Biochemist: The target is a rhodanese-like domain-containing protein from Halobacteria, and the site mixes exposed leucines with several carboxylates and an arginine. How does a nanobody cover the greasy part while accommodating the charges around it?

The target sequence is: MTVTEIDPDEVSPERVDIIDIRDTDDFREGHIPHAANIPLGDLEDVVDDRDWGDEVVVACYVGQTSKQAARLIDAYADDATVASMAGGYESWDGPLERPESRSPSSADDD

The starting nanobody is: QWQLVESGGGLVQAGGSLRLSCTASGFLGDALIVGWYRQTAGNEREWVAFIIGTTFIDYADSVKGRFTISRDNAKNTVYLQMNSLKPEDTAVYYCATRTFASGGRFSWGQGTPVTVSS

Backbone model:
């Protein structure tokens, strides 16, 4: 047993580090509150240098690739508990936020 | 969409070995993840072994030390060497890749059955 899964209903965004491994465009369209975006293609290059918190939850589109990403993070984050969110964003019924744009007033107010 | 074709499955006695191959239609060097999954009747697919990027390889605990994943980008093929096979390894084995273009989902092969008799 090498990958812990957590149901979306059990994720407390304020209490855990949410790592969103989806593409940045999808992250910007909406993500779990407080999530950090580290697209899967970047993860290998940053995982050794990041300060991981005590509890990490990895989220992807459907819960498939987040299992592999959680294994990678766990290999470098010796002191953290790392889990994959089952079902990914497809199963997330909680709130979503968007990052604030460079200009909070919409530049596309047409 | 990538096409993936698995081969090398079959019937084998417990303790035996098989080598699975998966040939991809796209260039494997562009894949973010390449790996093998397996599925038994009535269960979800479970991962077996995978490579992320160029350097990270991991295995499910149930196969660690018995199975080895590798790839040959020149032949556009990923391999799973399965040694010391157990009846519990009986499953349909799927090759899977994720590329940037896949929209976050794996591309899957059609699977190759493996039966390990006791």
């Amino acid at each position: 047993m090498t990958v812990t899964e957590i149901d979306p209903d059990e994720v407390s965004p304020e209490r855990v580090d949410i790592i969103d491994i989806r593409d940045t465009d999808d992250f910007r369209e909406g993500h779990i509150p407080h999530a950090a975006n580290i697209p899967l293609g970047d993860l290998e290059d940053v995982v050794d240098d990041r300060d991981w918190g005590d509890e990490v939850v990895v989220a992807c589109y459907v819960g498939q690739t987040s299992k592999q990403a959680a294994r990678l993070i766990d290999a470098y984050a010796d002191d953290a508990t790392v889990a994959s969110m089952a079902g990914g964003y497809e199963s997330w019924d909680g709130p979503l936020e968007r990052p604030e744009s460079r200009s909070p007033s919409s530049a596309d107010d047409d | 969409q990538w096409q993936l074709v698995e081969s090398g499955g079959g019937l084998v006695q417990a303790g035996g070995s098989l080598r699975l191959s998966c040939t991809a239609s796209g260039f494997l060097g562009d894949a973010l993840i390449v790996g093998w999954y397996r599925q038994t009747a009535g269960n979800e697919r479970e991962w077996v072994a995978f490579i992320i990027g160029t350097t990270f390889i991991d295995y499910a605990d149930s196969v660690k030390g018995r199975f080895t994943i590798s790839r040959d980008n020149a032949k556009n093929t990923v391999y799973l060497q399965m040694n010391s096979l157990k009846p519990e390894d009986t499953a349909v084995y799927y090759c899977a890749t994720r590329t940037f273009a896949s929209g976050g989902r794996f591309s899957w092969g059609q699977g190759t059955p493996v039966t390990v008799s006791s």

Structural biologist: In the starting model, nanobody CDR1 and CDR2 lie against target Leu40, Gln68 and Leu72, with CDR2 also reaching Glu44 and Arg71. CDR3 meets target Asp23, Gln64, Thr65 and Glu90. Numbering is sequential along each chain, not by an antibody scheme. Every binding verdict comes from a predicted interface, so structures and outcomes alike are computed, not measured.

Biochemist: Take the best design so far as the parent sequence for each variant. What does Gly103Arg in CDR3 do?

Structural biologist: Predicted binding is about the same, so the parent sequence stays. The glycine only grazes target Tyr61, whereas arginine forms a salt bridge with target Asp26. Meanwhile, binder Arg105 loses its bridge to target Glu90, so one ion pair may simply replace another.

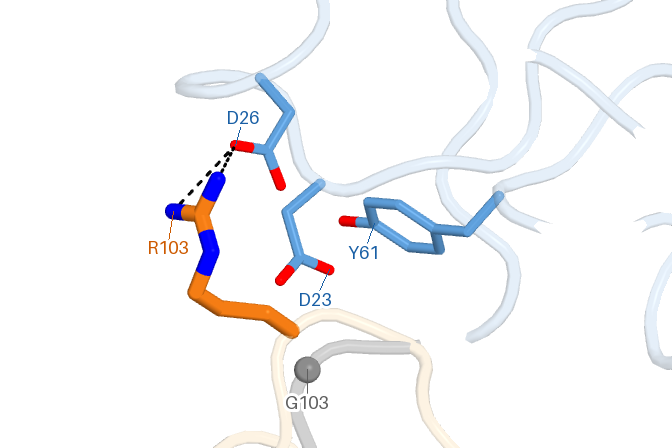
Gly103Arg, with the old residue gray, the new one orange, and target Asp23, Asp26 and Tyr61 blue. In every panel, a dashed line is a polar contact in that particular model; the text goes by what most predictions agree on, which may be fewer bonds.

Biochemist: And Arg98Val, also in CDR3?

Structural biologist: It is predicted to strengthen binding greatly, and this variant becomes the parent sequence. Arginine lies against target Leu40 and Thr65, while valine touches only Thr65. My inference is that a compact nonpolar group avoids the cost of burying a long, charged side chain with no acidic partner.

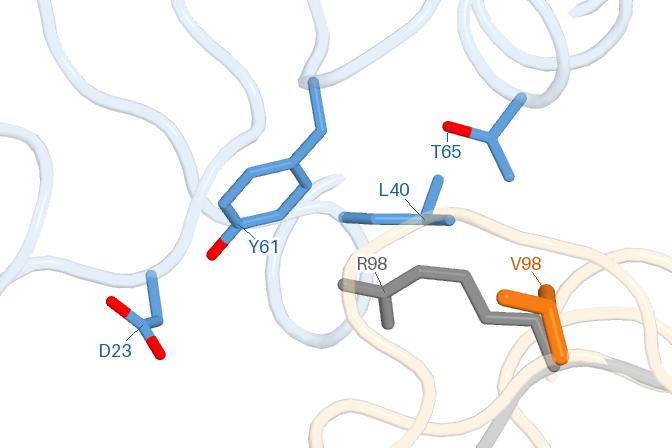
Arg98Val beside target Asp23, Leu40, Tyr61 and Thr65.

Biochemist: What about Phe100Arg, further along that loop?

Structural biologist: The modelled interface improves, and the edit is carried forward. The phenyl ring rests on target Asp23, which the arginine scarcely reaches. A positive charge plausibly suits that acidic neighborhood better, although this model shows no salt bridge between them.

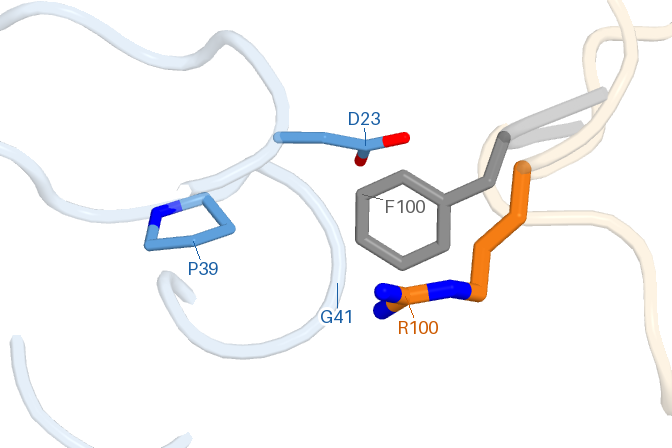
Phe100Arg with target Asp23, Pro39 and Gly41.

Biochemist: How does Thr54Arg in CDR2 fare?

Structural biologist: It is computed to be neutral and is not kept. Threonine hydrogen-bonds to target Glu44 through both backbone and side chain. Arginine retains the backbone bond and pairs with target Glu44 and Asp45, but these bridges may only repay the lost hydroxyl bond and the cost of ordering a flexible side chain.

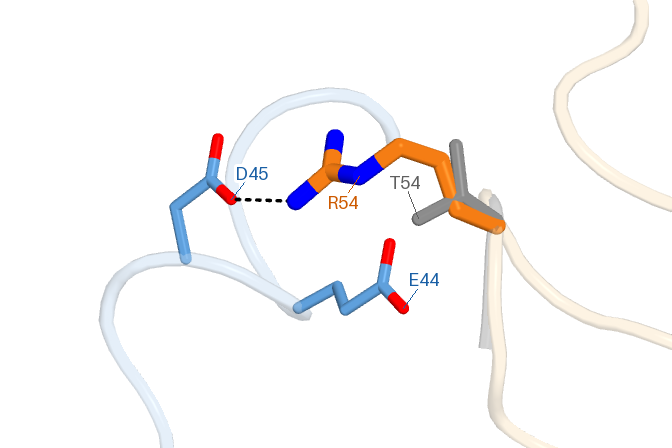
Thr54Arg beside target Glu44 and Asp45.

Biochemist: What happens with Ile52Leu/Thr99Ser, in CDR2 and CDR3?

Structural biologist: The modelled interface holds level, and the parent sequence stands. Leucine keeps isoleucine's contacts with target Gln68 and Leu72 and adds Leu40, while neither residue at binder position 99 makes steady contact. Binder Leu32 and Asp58 gain packing on target Gly41 and Arg71, respectively, with no evident benefit.

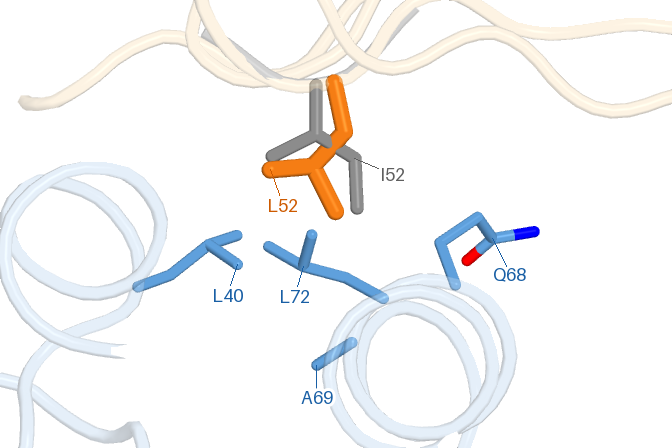
Ile52Leu among target Leu40, Gln68, Ala69 and Leu72.

Biochemist: And Thr55Tyr in CDR2?

Structural biologist: Predicted binding hardly moves, so threonine stays. Its backbone and side-chain hydrogen bonds to target Glu44 give way to tyrosine packing on that residue and bonding to its backbone. Binder Thr54 also settles against Glu44. It looks like an even exchange.

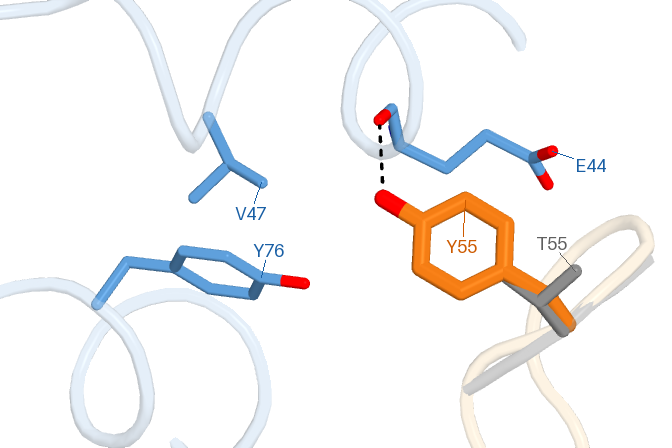
Tyrosine replacing binder Thr55 near target Glu44, Val47 and Tyr76.

Biochemist: What does Gly53Glu do in the same loop?

Structural biologist: It is predicted to weaken binding and is dropped. Glycine just brushes target Glu44, whereas glutamate presses against target Gly41 and Glu44. That brings two negative charges together, and their repulsion probably outweighs the added packing.

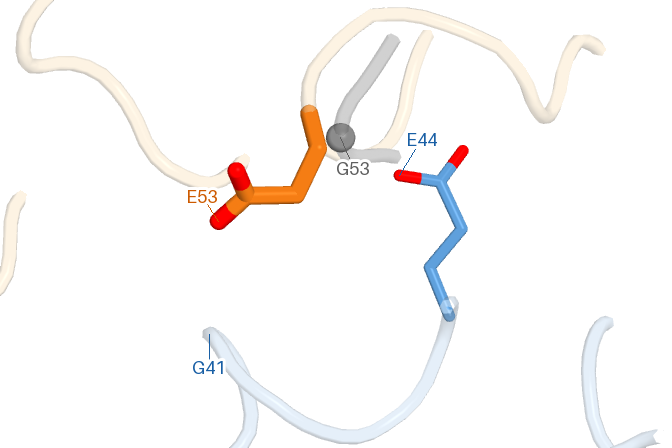
Gly53Glu beside target Gly41 and Glu44.

Biochemist: How about Phe56Trp, also in CDR2?

Structural biologist: The computed result is essentially unchanged, and phenylalanine remains. Both rings cover target Arg71, Leu72 and Ala75, and the tryptophan variant adds a backbone hydrogen bond to target Glu44. Either aromatic seems sufficient for this helical surface.

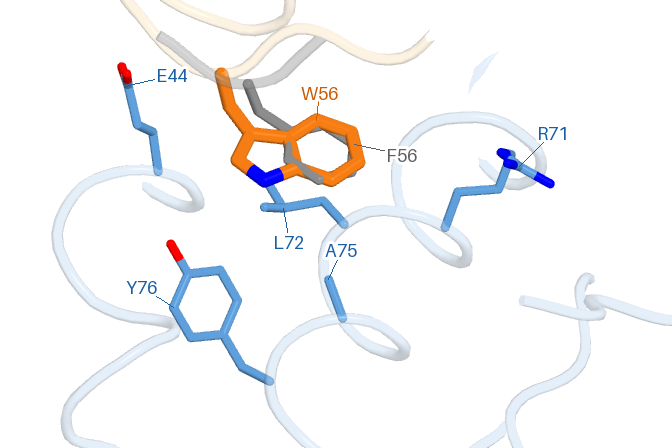
Phe56Trp with target Glu44, Arg71, Leu72, Ala75 and Tyr76.

Biochemist: And Phe50Leu, at the start of CDR2?

Structural biologist: The modelled interface deteriorates, so the edit is left out. Phenylalanine spans target Gln68 and Arg71, but leucine reaches only Gln68. Losing the arginine contact is the likely cost, since a flat aromatic face is a good partner for that side chain.

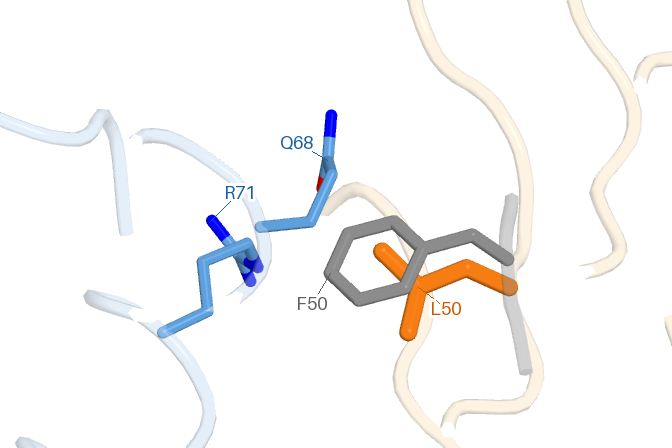
Phe50Leu beside target Gln68 and Arg71.

Biochemist: What comes of Asp58Tyr, at the other end of CDR2?

Structural biologist: It is computed to be roughly neutral and is not adopted. Aspartate's salt bridge with target Arg71 is replaced by ring packing, which may compensate. In the binder framework, Trp47 shifts from target Arg71 to Gln68, and Tyr37 loses its hydrogen bond to that glutamine.

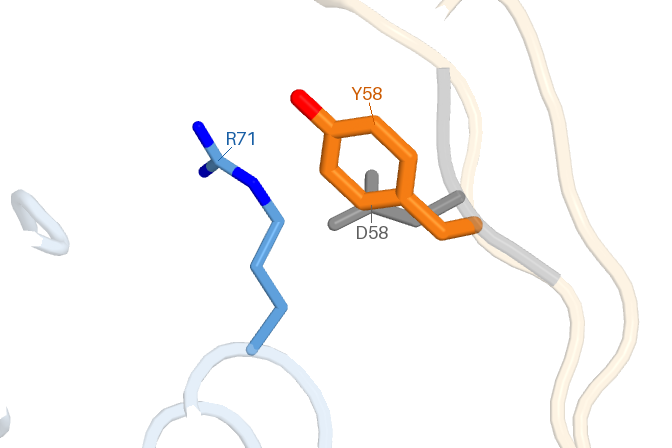
Asp58Tyr next to target Arg71.

Biochemist: What about Thr55Ser/Gly103Arg, in CDR2 and CDR3?

Structural biologist: Together they are predicted to strengthen binding, and both enter the parent sequence. Serine preserves threonine's hydrogen bonds to target Glu44. Arg103 bridges to target Asp26 and lies against Tyr61, which glycine only skims, while binder Arg100 gains packing on target Asp23. This time binder Arg105 keeps its bridge to target Glu90, which may matter. Still, Gly103Arg alone is neutral in the starting design, so neither edit can take sole credit.

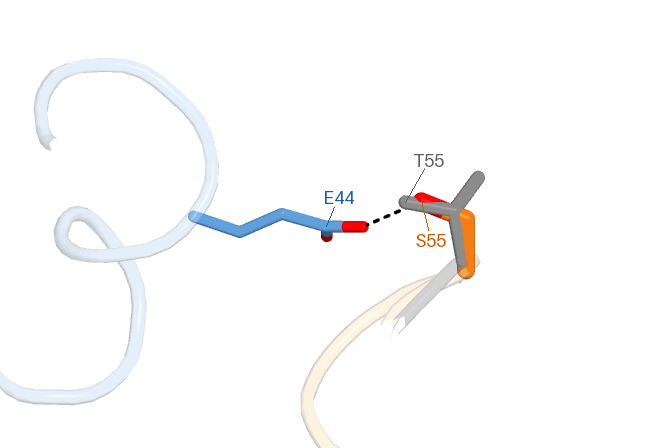
Thr55Ser next to target Glu44.

Biochemist: How does Phe106Arg in CDR3 compare?

Structural biologist: Binding is predicted to stay much the same, and the parent sequence is retained. Phenylalanine rests on target Gln64 and Thr65, with a backbone hydrogen bond to Gln64. Arginine trades these for a hydrogen bond to target Gln68, apparently a workable alternative on this polar patch.

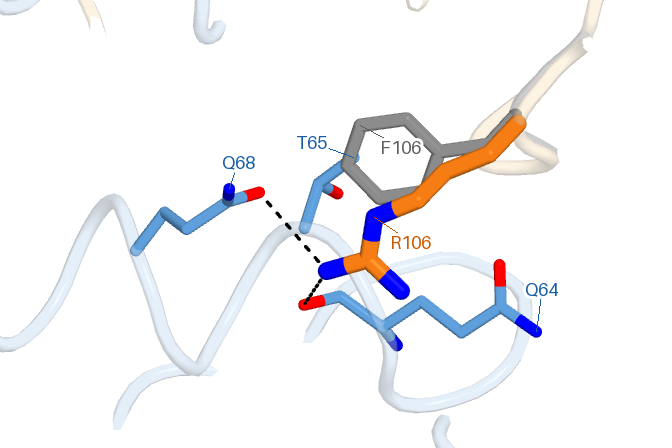
Phe106Arg with target Gln64, Thr65 and Gln68.

Biochemist: And Asp58Arg/Arg105Phe, across CDR2 and CDR3?

Structural biologist: That pair is computed to be strongly unfavorable and is discarded. Binder position 58 loses its bridge to target Arg71, and the new arginine merely grazes Ala75. Phe105 keeps the contact with target Val62 but cannot pair with Glu90. Removing both salt bridges probably explains the drop, though their shares cannot be separated.

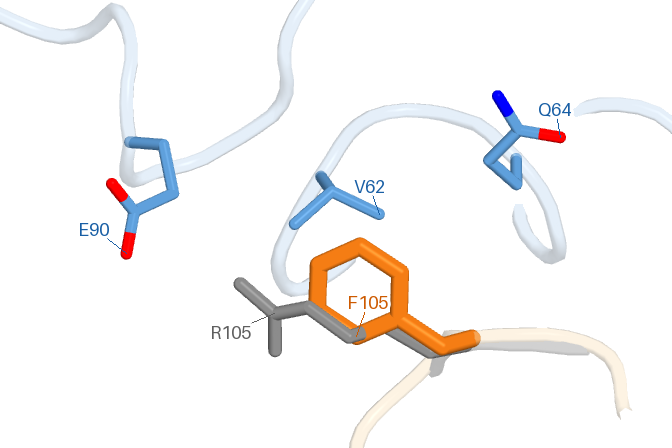
Arg105Phe near target Val62, Gln64 and Glu90.

Biochemist: What does Phe56Leu/Val98Ile do in those two loops?

Structural biologist: The modelled interface deteriorates sharply, and neither edit is kept. Leu56 holds on to target Leu72 but leaves Arg71 and Ala75 for Glu44, Val47 and Tyr76. Ile98 touches target Thr65 as valine does, while binder Phe106 loses that contact. New contacts from binder Ile52 to target Leu40 and from the binder Tyr59 backbone to target Arg71 do not rescue it. The missing ring, crowding at position 98, or both could be responsible.

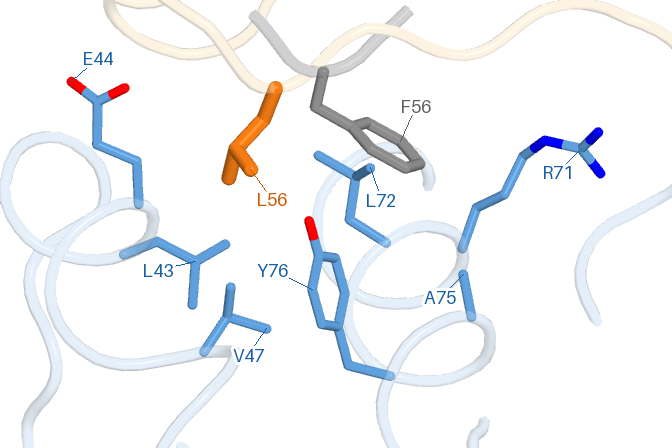
Phe56Leu among target Glu44, Val47, Arg71, Leu72, Ala75 and Tyr76.

Biochemist: How about Asp58Thr/Phe106Lys, again in CDR2 and CDR3?

Structural biologist: It is predicted to weaken binding greatly, so the parent sequence stands. Threonine gives up the bridge to target Arg71 and finds no stable partner. Lysine loses phenylalanine's packing and backbone bond, only brushing target Gln64 and Gln68. Each position tolerates an earlier replacement that supplies a substitute contact, and the lack of one here may be the difference.

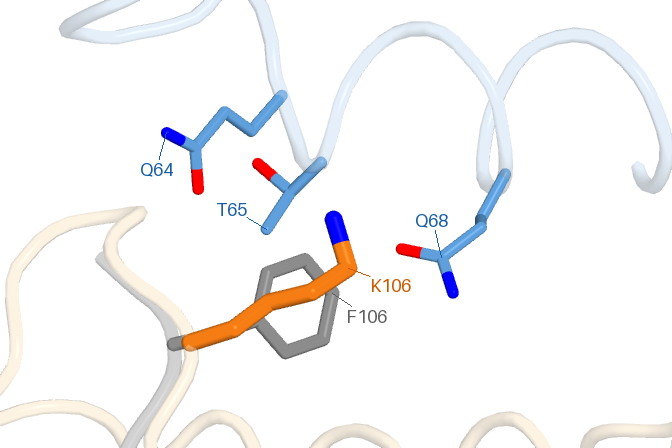
Phe106Lys with target Gln64, Thr65 and Gln68.

Biochemist: And Arg100Tyr in CDR3?

Structural biologist: This edit is computed to be unfavorable, and arginine stays. In the current parent sequence, Arg100 both lies against target Asp23 and forms a salt bridge with it. Tyrosine instead meets target Pro39 and Gly41, hydrogen-bonding to the Gly41 backbone. Those contacts seem to be worth less than the ion pair.

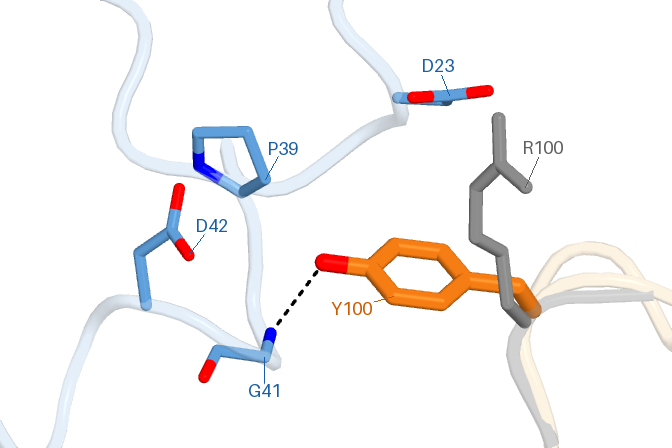
Arg100Tyr near target Asp23, Pro39, Gly41 and Asp42.

Biochemist: What happens with Ile52Leu/Ala101Leu, in CDR2 and CDR3?

Structural biologist: No real change in binding is predicted, and neither edit goes forward. Leu52 again adds target Leu40 to the contacts with Gln68 and Leu72. Binder position 101 has no lasting contact as either alanine or leucine, so its extra bulk apparently goes unused.

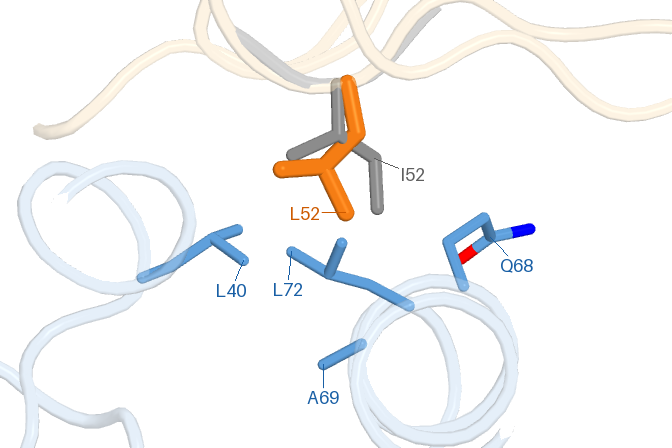
Ile52Leu beside target Leu40, Gln68, Ala69 and Leu72.

Biochemist: How does Val98Lys/Arg100Tyr fare, with both in CDR3?

Structural biologist: The modelled interface deteriorates badly, and the variant is set aside. Lysine touches target Thr65 like valine, while tyrosine contacts target Asp23 without arginine's salt bridge. Binder Arg105 slips off target Val62, and binder Asp61 gains a hydrogen bond to the target Met1 backbone. The drop exceeds that for Arg100Tyr alone, suggesting again that a long cation suits position 98 poorly.

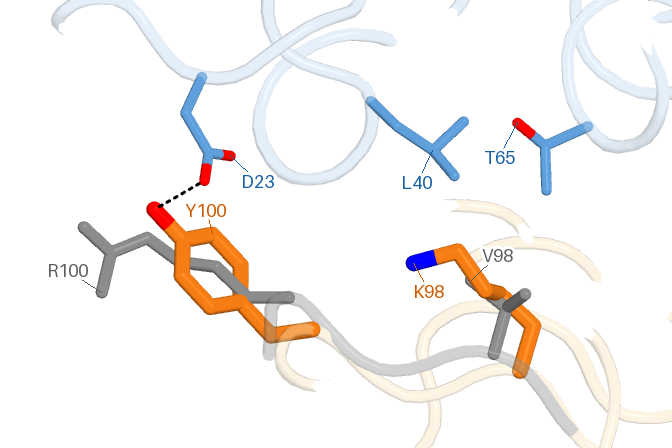
Val98Lys/Arg100Tyr with target Asp23, Leu40 and Thr65.

Biochemist: And Gly104His in the same loop?

Structural biologist: It is predicted to weaken binding, so glycine remains. Glycine sits lightly by target Tyr61, Val62, Gln64 and Thr65. Histidine presses on target Ile21, Leu40 and Tyr61 and bonds to the Ile21 backbone. However, binder Arg100 loses its packing on target Asp23, and binder Arg105 loses both target Val62 and Glu90. The added side chain probably displaces the loop.

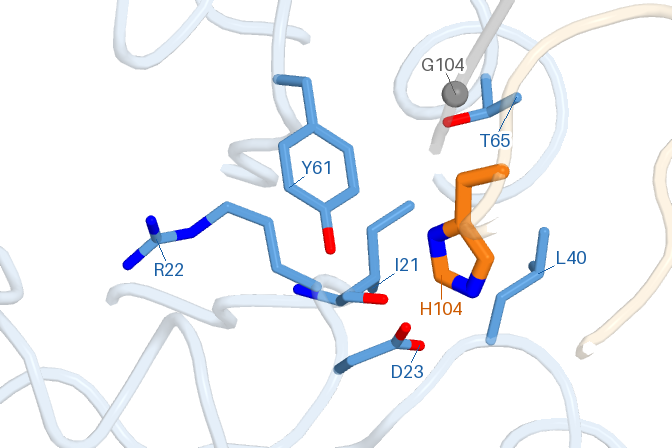
Gly104His among target Ile21, Asp23, Leu40, Tyr61 and Thr65.

Biochemist: Which design ranks best overall?

Structural biologist: The one carrying Thr55Ser/Arg98Val/Phe100Arg/Gly103Arg. It is predicted to bind far more strongly than the start, and its interface is modelled with confidence.

Its sequence is: QWQLVESGGGLVQAGGSLRLSCTASGFLGDALIVGWYRQTAGNEREWVAFIIGTSFIDYADSVKGRFTISRDNAKNTVYLQMNSLKPEDTAVYYCATVTRASRGRFSWGQGTPVTVSS

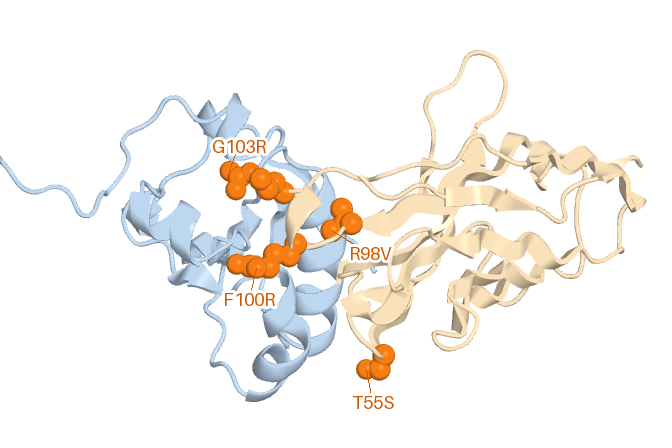
The whole final complex, with the target pale blue, the binder pale orange, and side chains that differ from the start as orange spheres.

Biochemist: So what does this target want from a binder?

Structural biologist: The predictions favor a nonpolar center with matched polar groups around it. Binder Leu32, Ile33 and Ile52 together cover target Leu40, Gln68 and Leu72, and leucine also serves at 52. Aromatic rings are favored at binder positions 50 and 56, against target Arg71, though the case for 56 rests partly on a paired edit. A compact valine at binder position 98 suits target Thr65.

Around that center, binder Thr54 and Ser55 hydrogen-bond to target Glu44, and both positions tolerate a larger hydrogen-bonding residue. Binder Arg100, Arg103 and Arg105 pair with target Asp23, Asp26 and Glu90, respectively. Binder position 58 does well with aspartate or tyrosine engaging target Arg71, and 106 with phenylalanine or arginine engaging the target's glutamines.

The predictions disfavor a long cation at binder position 98, an acid at 53, bulk at 104, and giving up salt bridges or ring contacts with nothing comparable in return. Extra contacts alone often bring no predicted gain, especially when they cost a neighbor its own.